# Editing a nanobody against an ArsR family transcriptional regulator

The target was an ArsR family transcriptional regulator from a Candidatus Acetothermia bacterium.

Target sequence: MKDWSEAFSALGNPERLRLFLLLVHQDEAGGLCVCELVEALGIPQYRVSKHLGALRRAGLITNVRTGRWAYYSVACSQPAKDLSTFLREALPASKVAAELEQLRESLSLRVNGHCVSEKRRGRGEDA

Starting nanobody, numbered sequentially rather than by an antibody scheme: QVQLVESGGGLVQAGGSLRLSCTASGRTSSILLMAWFRQAPGKEREFLATVIWSSGGAYYMDSVKGRFTISRDKGKNTVYLQMDSLKPEDTAVYYCTALVIDPKRAVYWGQGTQVTVSS

Structure prediction before any mutation:
């Protein structure tokens, strides 16, 4: 239940910590998809997916599937909520300000509430 | 409410060691974890290490793993940061923080203690 050890081990990686901070500081109620995180962080999709897997195994994030999309957010457990509250205050949004601005832009491009767009090219491979 | 007071900072030569302490007072039974951060002039605050209060489990950012050791003494309500192999880039104000169970405020901070590492 209080497995903080796995949580903090996962956050020891600076790139993974930045990804988690983006989820902590972004309040999109339905969560974020991989391509939005790729655009915001400017790192390859395979690295984003690897970090998401590690954060999920550590119990820090969860995902919801809607059709072919997966949306990630901070997990609902009390330890994950407590840690996100701590990090939100201790590592303020200014640390990821550029990423949050890019994320806002990416979110504005959603179609019918989904990260898209079309079969987008590519990403879509889908997607 | 919780109050945190850091001590142990100072001037030290590169390669040297320093031990920081942070003592909590007030409603300390609600502490979930304590942590150390630092902030150098003109830089953003950096998370360094944390200790889980109940278990004593300690966790570190990669940048300080192997050089810094965090520990706690529940009887004294004190967390420590042992800093070894210090480098000039470790020069910063070091802050202690605590995450507590409190409906109004979850995070408390100390005033900071200066660490200066000279070559």
């Amino acid at each position: 239940m209080k497995d903080w050890s796995e949580a903090f081990s996962a956050l020891g990686n600076p790139e993974r910590l930045r990804l988690f901070l983006l989820l902590v500081h972004q309040d999109e109620a339905g969560g974020l998809c991989v391509c939005e995180l790729v655009e915001a962080l400017g790192i390859p999709q395979y690295r984003v997916s690897k970090h998401l897997g590690a954060l999920r195994r550590a119990g820090l994030i969860t995902n919801v599937r809607t059709g072919r999309w997966a949306y990630y957010s901070v997990a609902c457990s009390q330890p994950a909520k407590d840690l996100s509250t701590f990090l939100r205050e201790a590592l303020p949004a200014s640390k990821v300000a550029a990423e949050l601005e890019q994320l806002r832009e990416s979110l504005s491009l959603r179609v019918n509430g989904h990260c898209v767009s079309e079969k987008r090219r590519g990403r879509g491979e889908d997607a | 409410q919780v109050q945190l007071v850091e001590s142990g900072g100072g001037l030290v030569q590169a390669g040297g060691s320093l031990r920081l302490s942070c003592t909590a007072s007030g409603r300390t039974s609600s502490i979930l974890l304590m942590a150390w951060f630092r902030q150098a002039p003109g830089k953003e605050r950096e998370f360094l290490a944390t200790v889980i209060w109940s278990s004593g489990g300690a966790y570190y950012m990669d940048s300080v793993k192997g050089r810094f050791t965090i520990s706690r003494d529940k009887g004294k309500n004190t967390v420590y940061l042992q800093m070894d192999s210090l480098k000039p880039e470790d020069t910063a104000v070091y802050y202690c923080t605590a995450l507590v169970i409190d409906p109004k405020r979850a995070v408390y901070w100390g005033q900071g203690t200066q660490v200066t590492v000279s070559s």

All structures and binding outcomes described here were computed, not measured.

## L99P

The first edit put proline at the binder's L99, a CDR3 residue that lay against the target's W4, D82 and F86. The predicted grip of the L99P variant on the target loosened, so the starting design remained the parent sequence, the one on which the next edit was made. The variant could not be placed reliably on the target. Proline is shorter than leucine and restricts the backbone, so it may have both removed hydrophobic contact and distorted the loop.

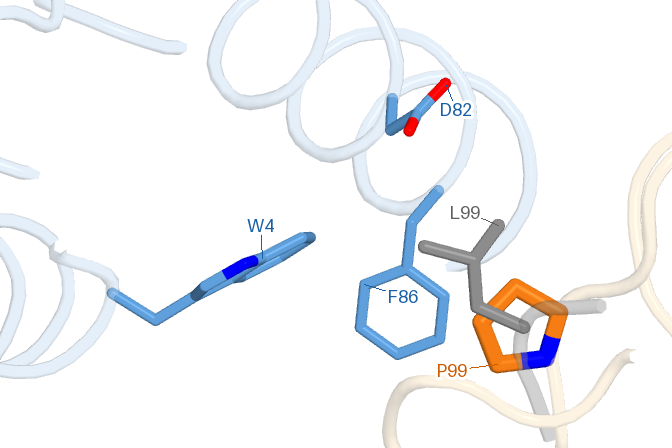
L99P overlaid on the parent's pose, with the old side chain in gray, the new one in orange and the target's W4, D82 and F86 in blue. The close-ups each come from a single predicted structure, whose polar contacts are dashed; the text goes by what most predictions agree on, which may be fewer bonds.

## L32Y

In CDR1, the binder's L32, which touched the target's D82, became tyrosine. The L32Y variant probably bound better, according to the prediction, and became the parent sequence. Y32 rested against the target's W4, and the binder's Y59 also gained contact with W4. An aromatic ring beside tryptophan was plausibly a better match than leucine beside a charged aspartate.

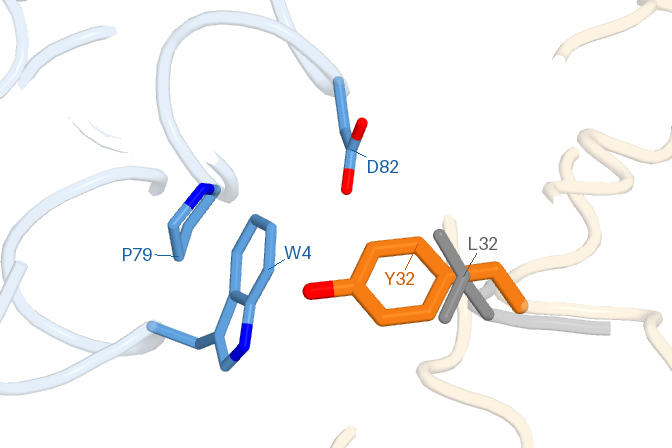
L32Y with the target's W4, P79 and D82.

## L33E

The neighboring binder residue, L33, touched the target's F86 and was changed to glutamate. L33E greatly weakened predicted binding and was discarded. No dependable binding arrangement emerged. The likely cause was the cost of taking a charged group out of water and burying it against a nonpolar ring.

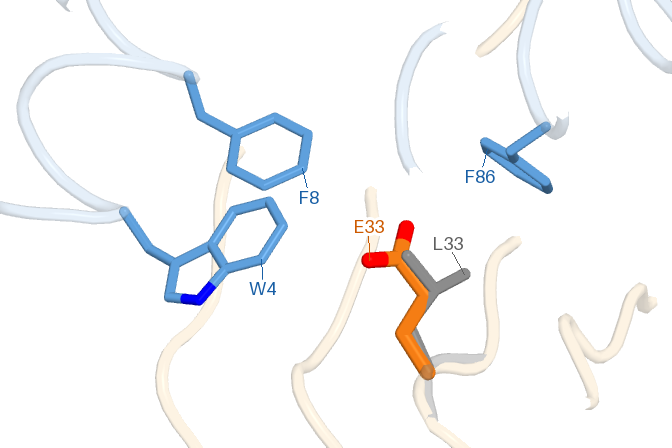
L33E overlaid on the parent's pose, with the target's W4, F8 and F86.

## T97I

Isoleucine replaced the binder's T97, a CDR3 residue that also met the target's F86. The modelled grip neither tightened nor loosened, and the parent sequence was kept. I97 still touched F86, which suggested that either branched side chain could supply this contact.

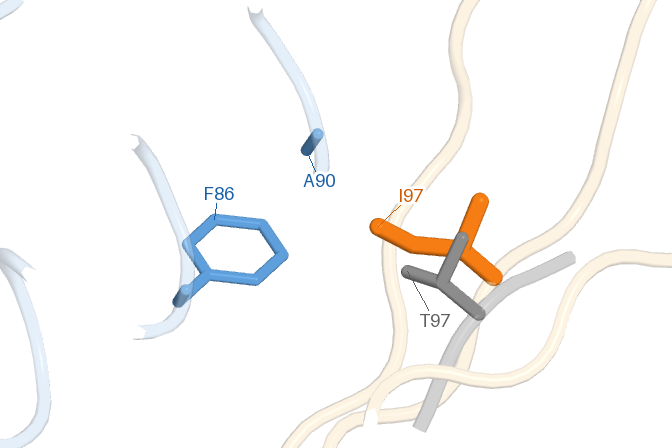
T97I with the target's F86 and A90.

## T50A

The binder's T50, in CDR2, sat against the target's F8 and was trimmed to alanine. The T50A variant was predicted to bind worse and was dropped. Its position on the target was uncertain. Alanine lacks both the hydroxyl and the branching methyl of threonine, and may have left a gap beside F8.

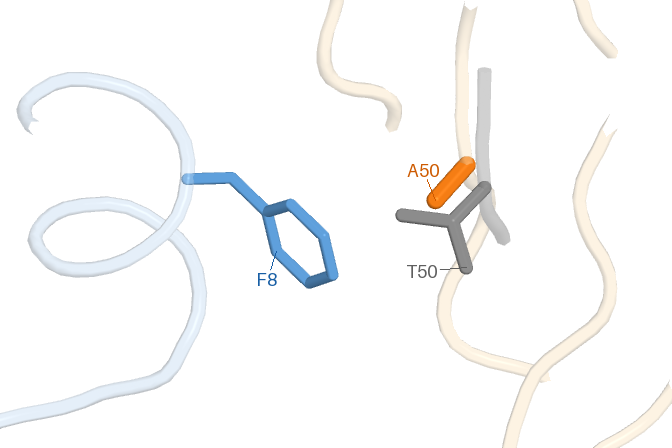
T50A with the target's F8.

## L33V/A35D

Two CDR1 residues that contacted the target's F86 changed together, L33 to valine and A35 to aspartate. L33V/A35D sharply weakened computed binding, and neither edit was kept. The complex could not be modelled with confidence. A shorter side chain at 33, a buried charge at 35, or both could have been responsible, since neither edit was tried alone.

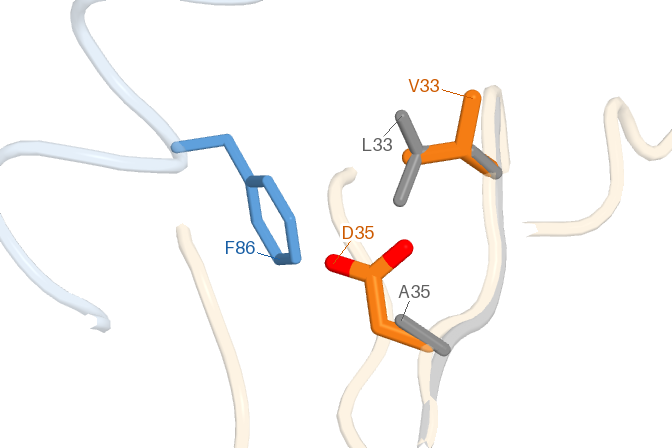
L33V/A35D overlaid on the parent's pose, with the target's F86.

## T50S

The binder's T50, still beside the target's F8, was next changed to serine. The predicted grip loosened greatly, and threonine stayed. Again there was no trustworthy placement. Serine keeps a hydroxyl but, like alanine, lacks the branching methyl, so that group probably mattered for the fit against F8. The contacts did not explain why serine cost more than alanine.

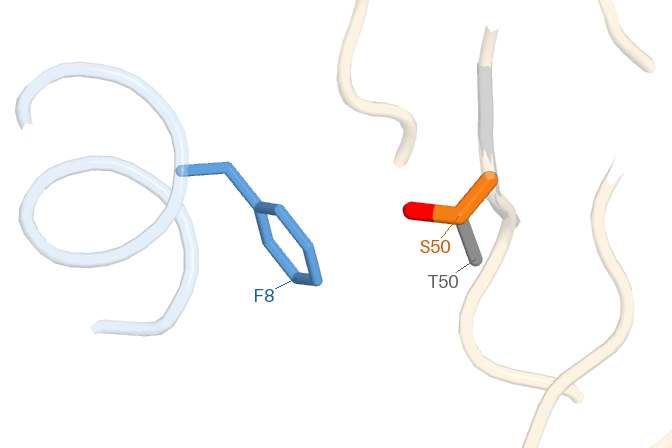
T50S overlaid on the parent's pose, with the target's F8.

## L33F

Phenylalanine replaced the binder's L33, whose partner in the parent sequence was the target's F86. The L33F variant was expected to bind far better and became the new parent sequence. F33 reached the target's W4 and F8 as well as F86. Elsewhere, the binder's Y59 lost contact with W4, and its L99 with F86. A large nonpolar ring apparently bridged the aromatic residues of the target's helices, a reading that also fitted the loss with glutamate.

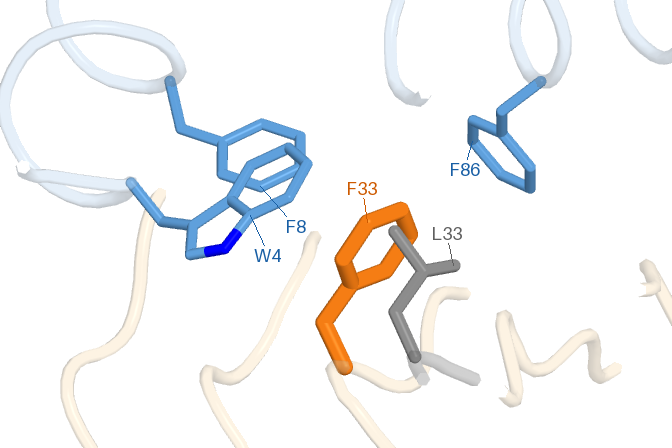
L33F with the target's W4, F8 and F86.

## L99F

The binder's L99, which by now only grazed the target's W4 and D82, was changed to phenylalanine. L99F improved predicted binding and was carried forward. F99 lay against the target's D82 and F86, while the binder's T97 lost its contact with F86. The larger side chain probably filled space that leucine no longer reached, without the backbone restriction of proline.

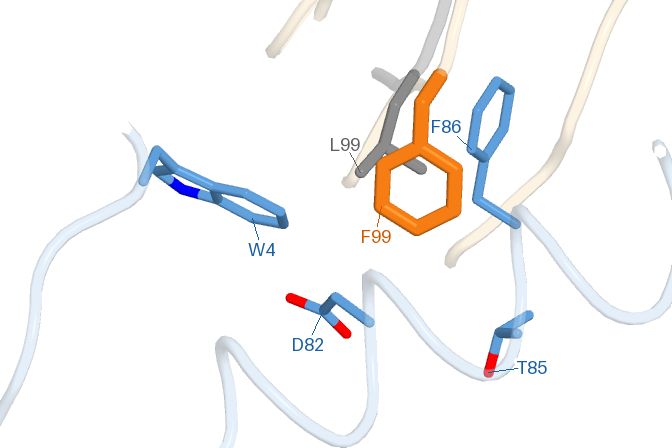
L99F with the target's W4, D82, T85 and F86.

## P103T

Further along CDR3, the binder's P103 had no lasting contact with the target and became threonine. The computed grip was essentially unchanged, so the parent sequence stood. T103 found no steady partner either, and the loop seemed not to depend on proline's rigidity here.

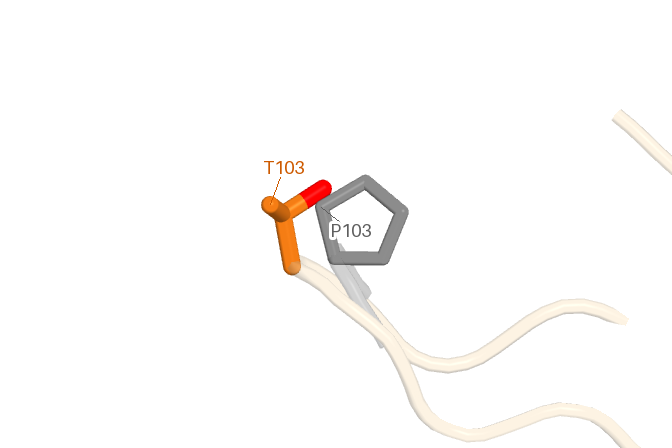
P103T, with no target residue near enough to be drawn.

## I52L/K104R

This variant put leucine at the binder's I52, which touched the target's W4 and F8 from CDR2, and arginine at K104, a CDR3 residue without a steady partner. It probably bound about equally well, as modelled, and was not adopted. L52 kept the same contacts, and R104 remained unengaged. Both edits preserved side-chain character, which likely explained the similar outcome.

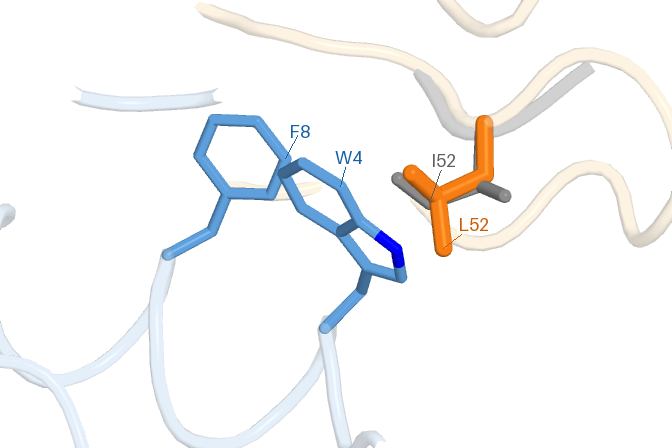
I52L with the target's W4 and F8.

## I52L/G57S

The same edit beside the target's W4 and F8 was paired with serine at the binder's G57, a CDR2 residue that made no consistent contact. I52L/G57S had no clear effect on predicted binding, and the parent sequence was retained. L52 again met W4 and F8, while S57 added no lasting contact.

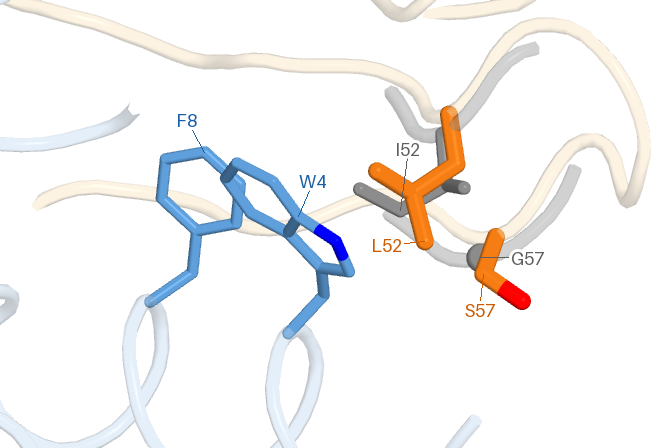
I52L/G57S with the target's W4 and F8.

## I52L

The binder's I52, against the target's W4 and F8, was then changed to leucine alone. The modelled grip was neither tighter nor looser, and isoleucine stayed. L52 touched the same rings, so the two isomers appeared interchangeable. This also implied that K104R and G57S had each done little in the paired variants.

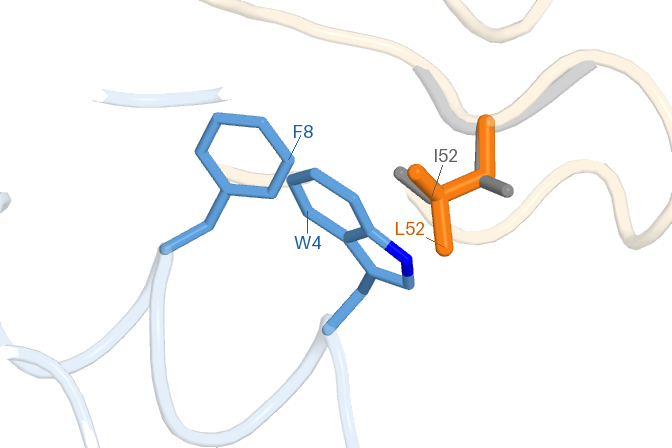
I52L alone, with the target's W4 and F8.

## S54R

Arginine replaced the binder's S54, a CDR2 residue with no regular target partner. The S54R variant was predicted to bind about equally well and was set aside. Despite its length and charge, R54 formed no stable contact and presumably remained in solvent.

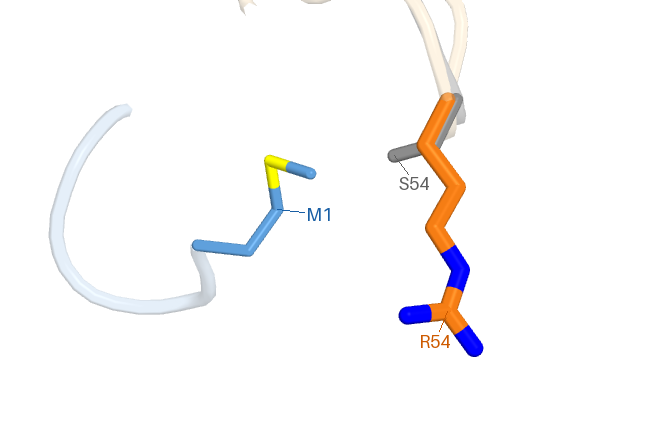
S54R with the target's M1.

## G57S/I101G

Serine at the binder's unengaged G57 was combined with glycine at I101, a CDR3 residue that only brushed the target's D82. G57S/I101G improved computed binding, and both edits entered the parent sequence.

Neither new residue held a steady contact. Instead, the binder's I52 gained contact with the target's S5, and the binder's Y59 formed a hydrogen bond to S5 and touched the target's S9. A hydrogen bond from the binder's Y32 to the target's W4 was lost. The edits may have let the loops settle differently. The earlier neutral showing of G57S hinted at a role for I101G, but that edit was never tried alone, so the gain belonged to the pair.

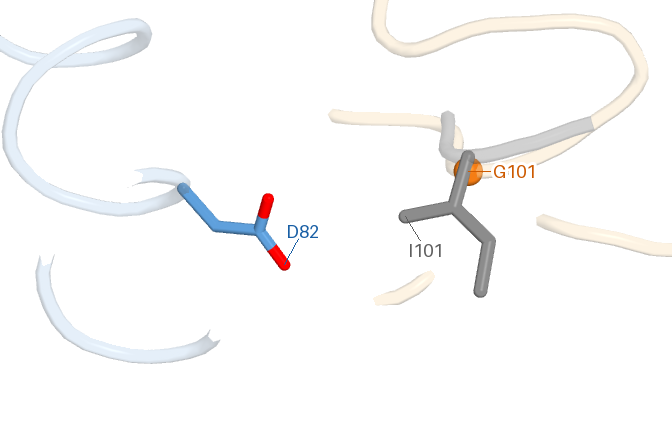
I101G with the target's D82.

## L32Y/L33F/G57S/L99F/I101G

The best design overall had this sequence: QVQLVESGGGLVQAGGSLRLSCTASGRTSSIYFMAWFRQAPGKEREFLATVIWSSGSAYYMDSVKGRFTISRDKGKNTVYLQMDSLKPEDTAVYYCTAFVGDPKRAVYWGQGTQVTVSS

It was predicted to bind far better than the starting design, and its interface was modelled with confidence.

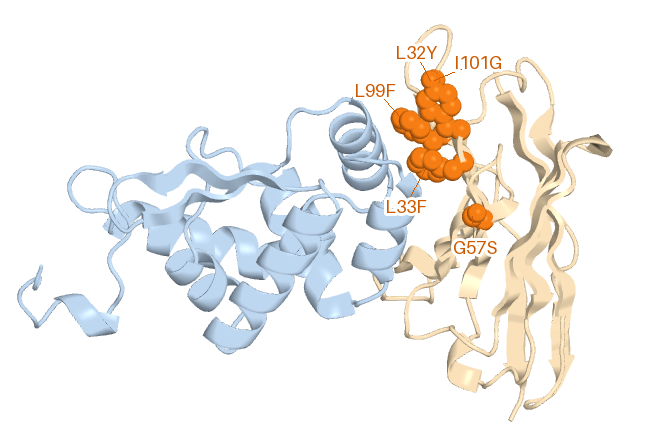
The whole final complex, with the target in pale blue, the binder in pale orange and the side chains that differ from the start as orange spheres.

## What the target wanted from a binder

The predictions favored aromatic side chains around the target's W4, F8 and F86. Phenylalanine at binder position 33 spanned this cluster and gave the largest gain. The binder's Y32 covered W4, and its F99 met the target's D82, T85 and F86. Smaller residues completed the fit: threonine was preferred at binder position 50, while 52 accepted isoleucine or leucine and 97 threonine or isoleucine.

Unedited binder residues supplied the rest of the modelled interface, so their alternatives remained untested. F37, F47, V107 and W109 extended the nonpolar contact across the target's F8, F86, A90 and L91, and M61 lay against the target's G12, P14 and L17. The binder's Y59, D62 and R45 made hydrogen bonds to the target's S5, G12 and A90, respectively. The binder's E44 touched the target's K95, and its R105 formed a salt bridge with the target's D82.

The predictions argued against acidic side chains facing the target's F86, proline at binder position 99 and shrinking the threonine at 50. Edits at the noncontacting positions 54, 103 and 104 made little difference, although serine at 57 with glycine at 101 was favored without any steady contact of its own.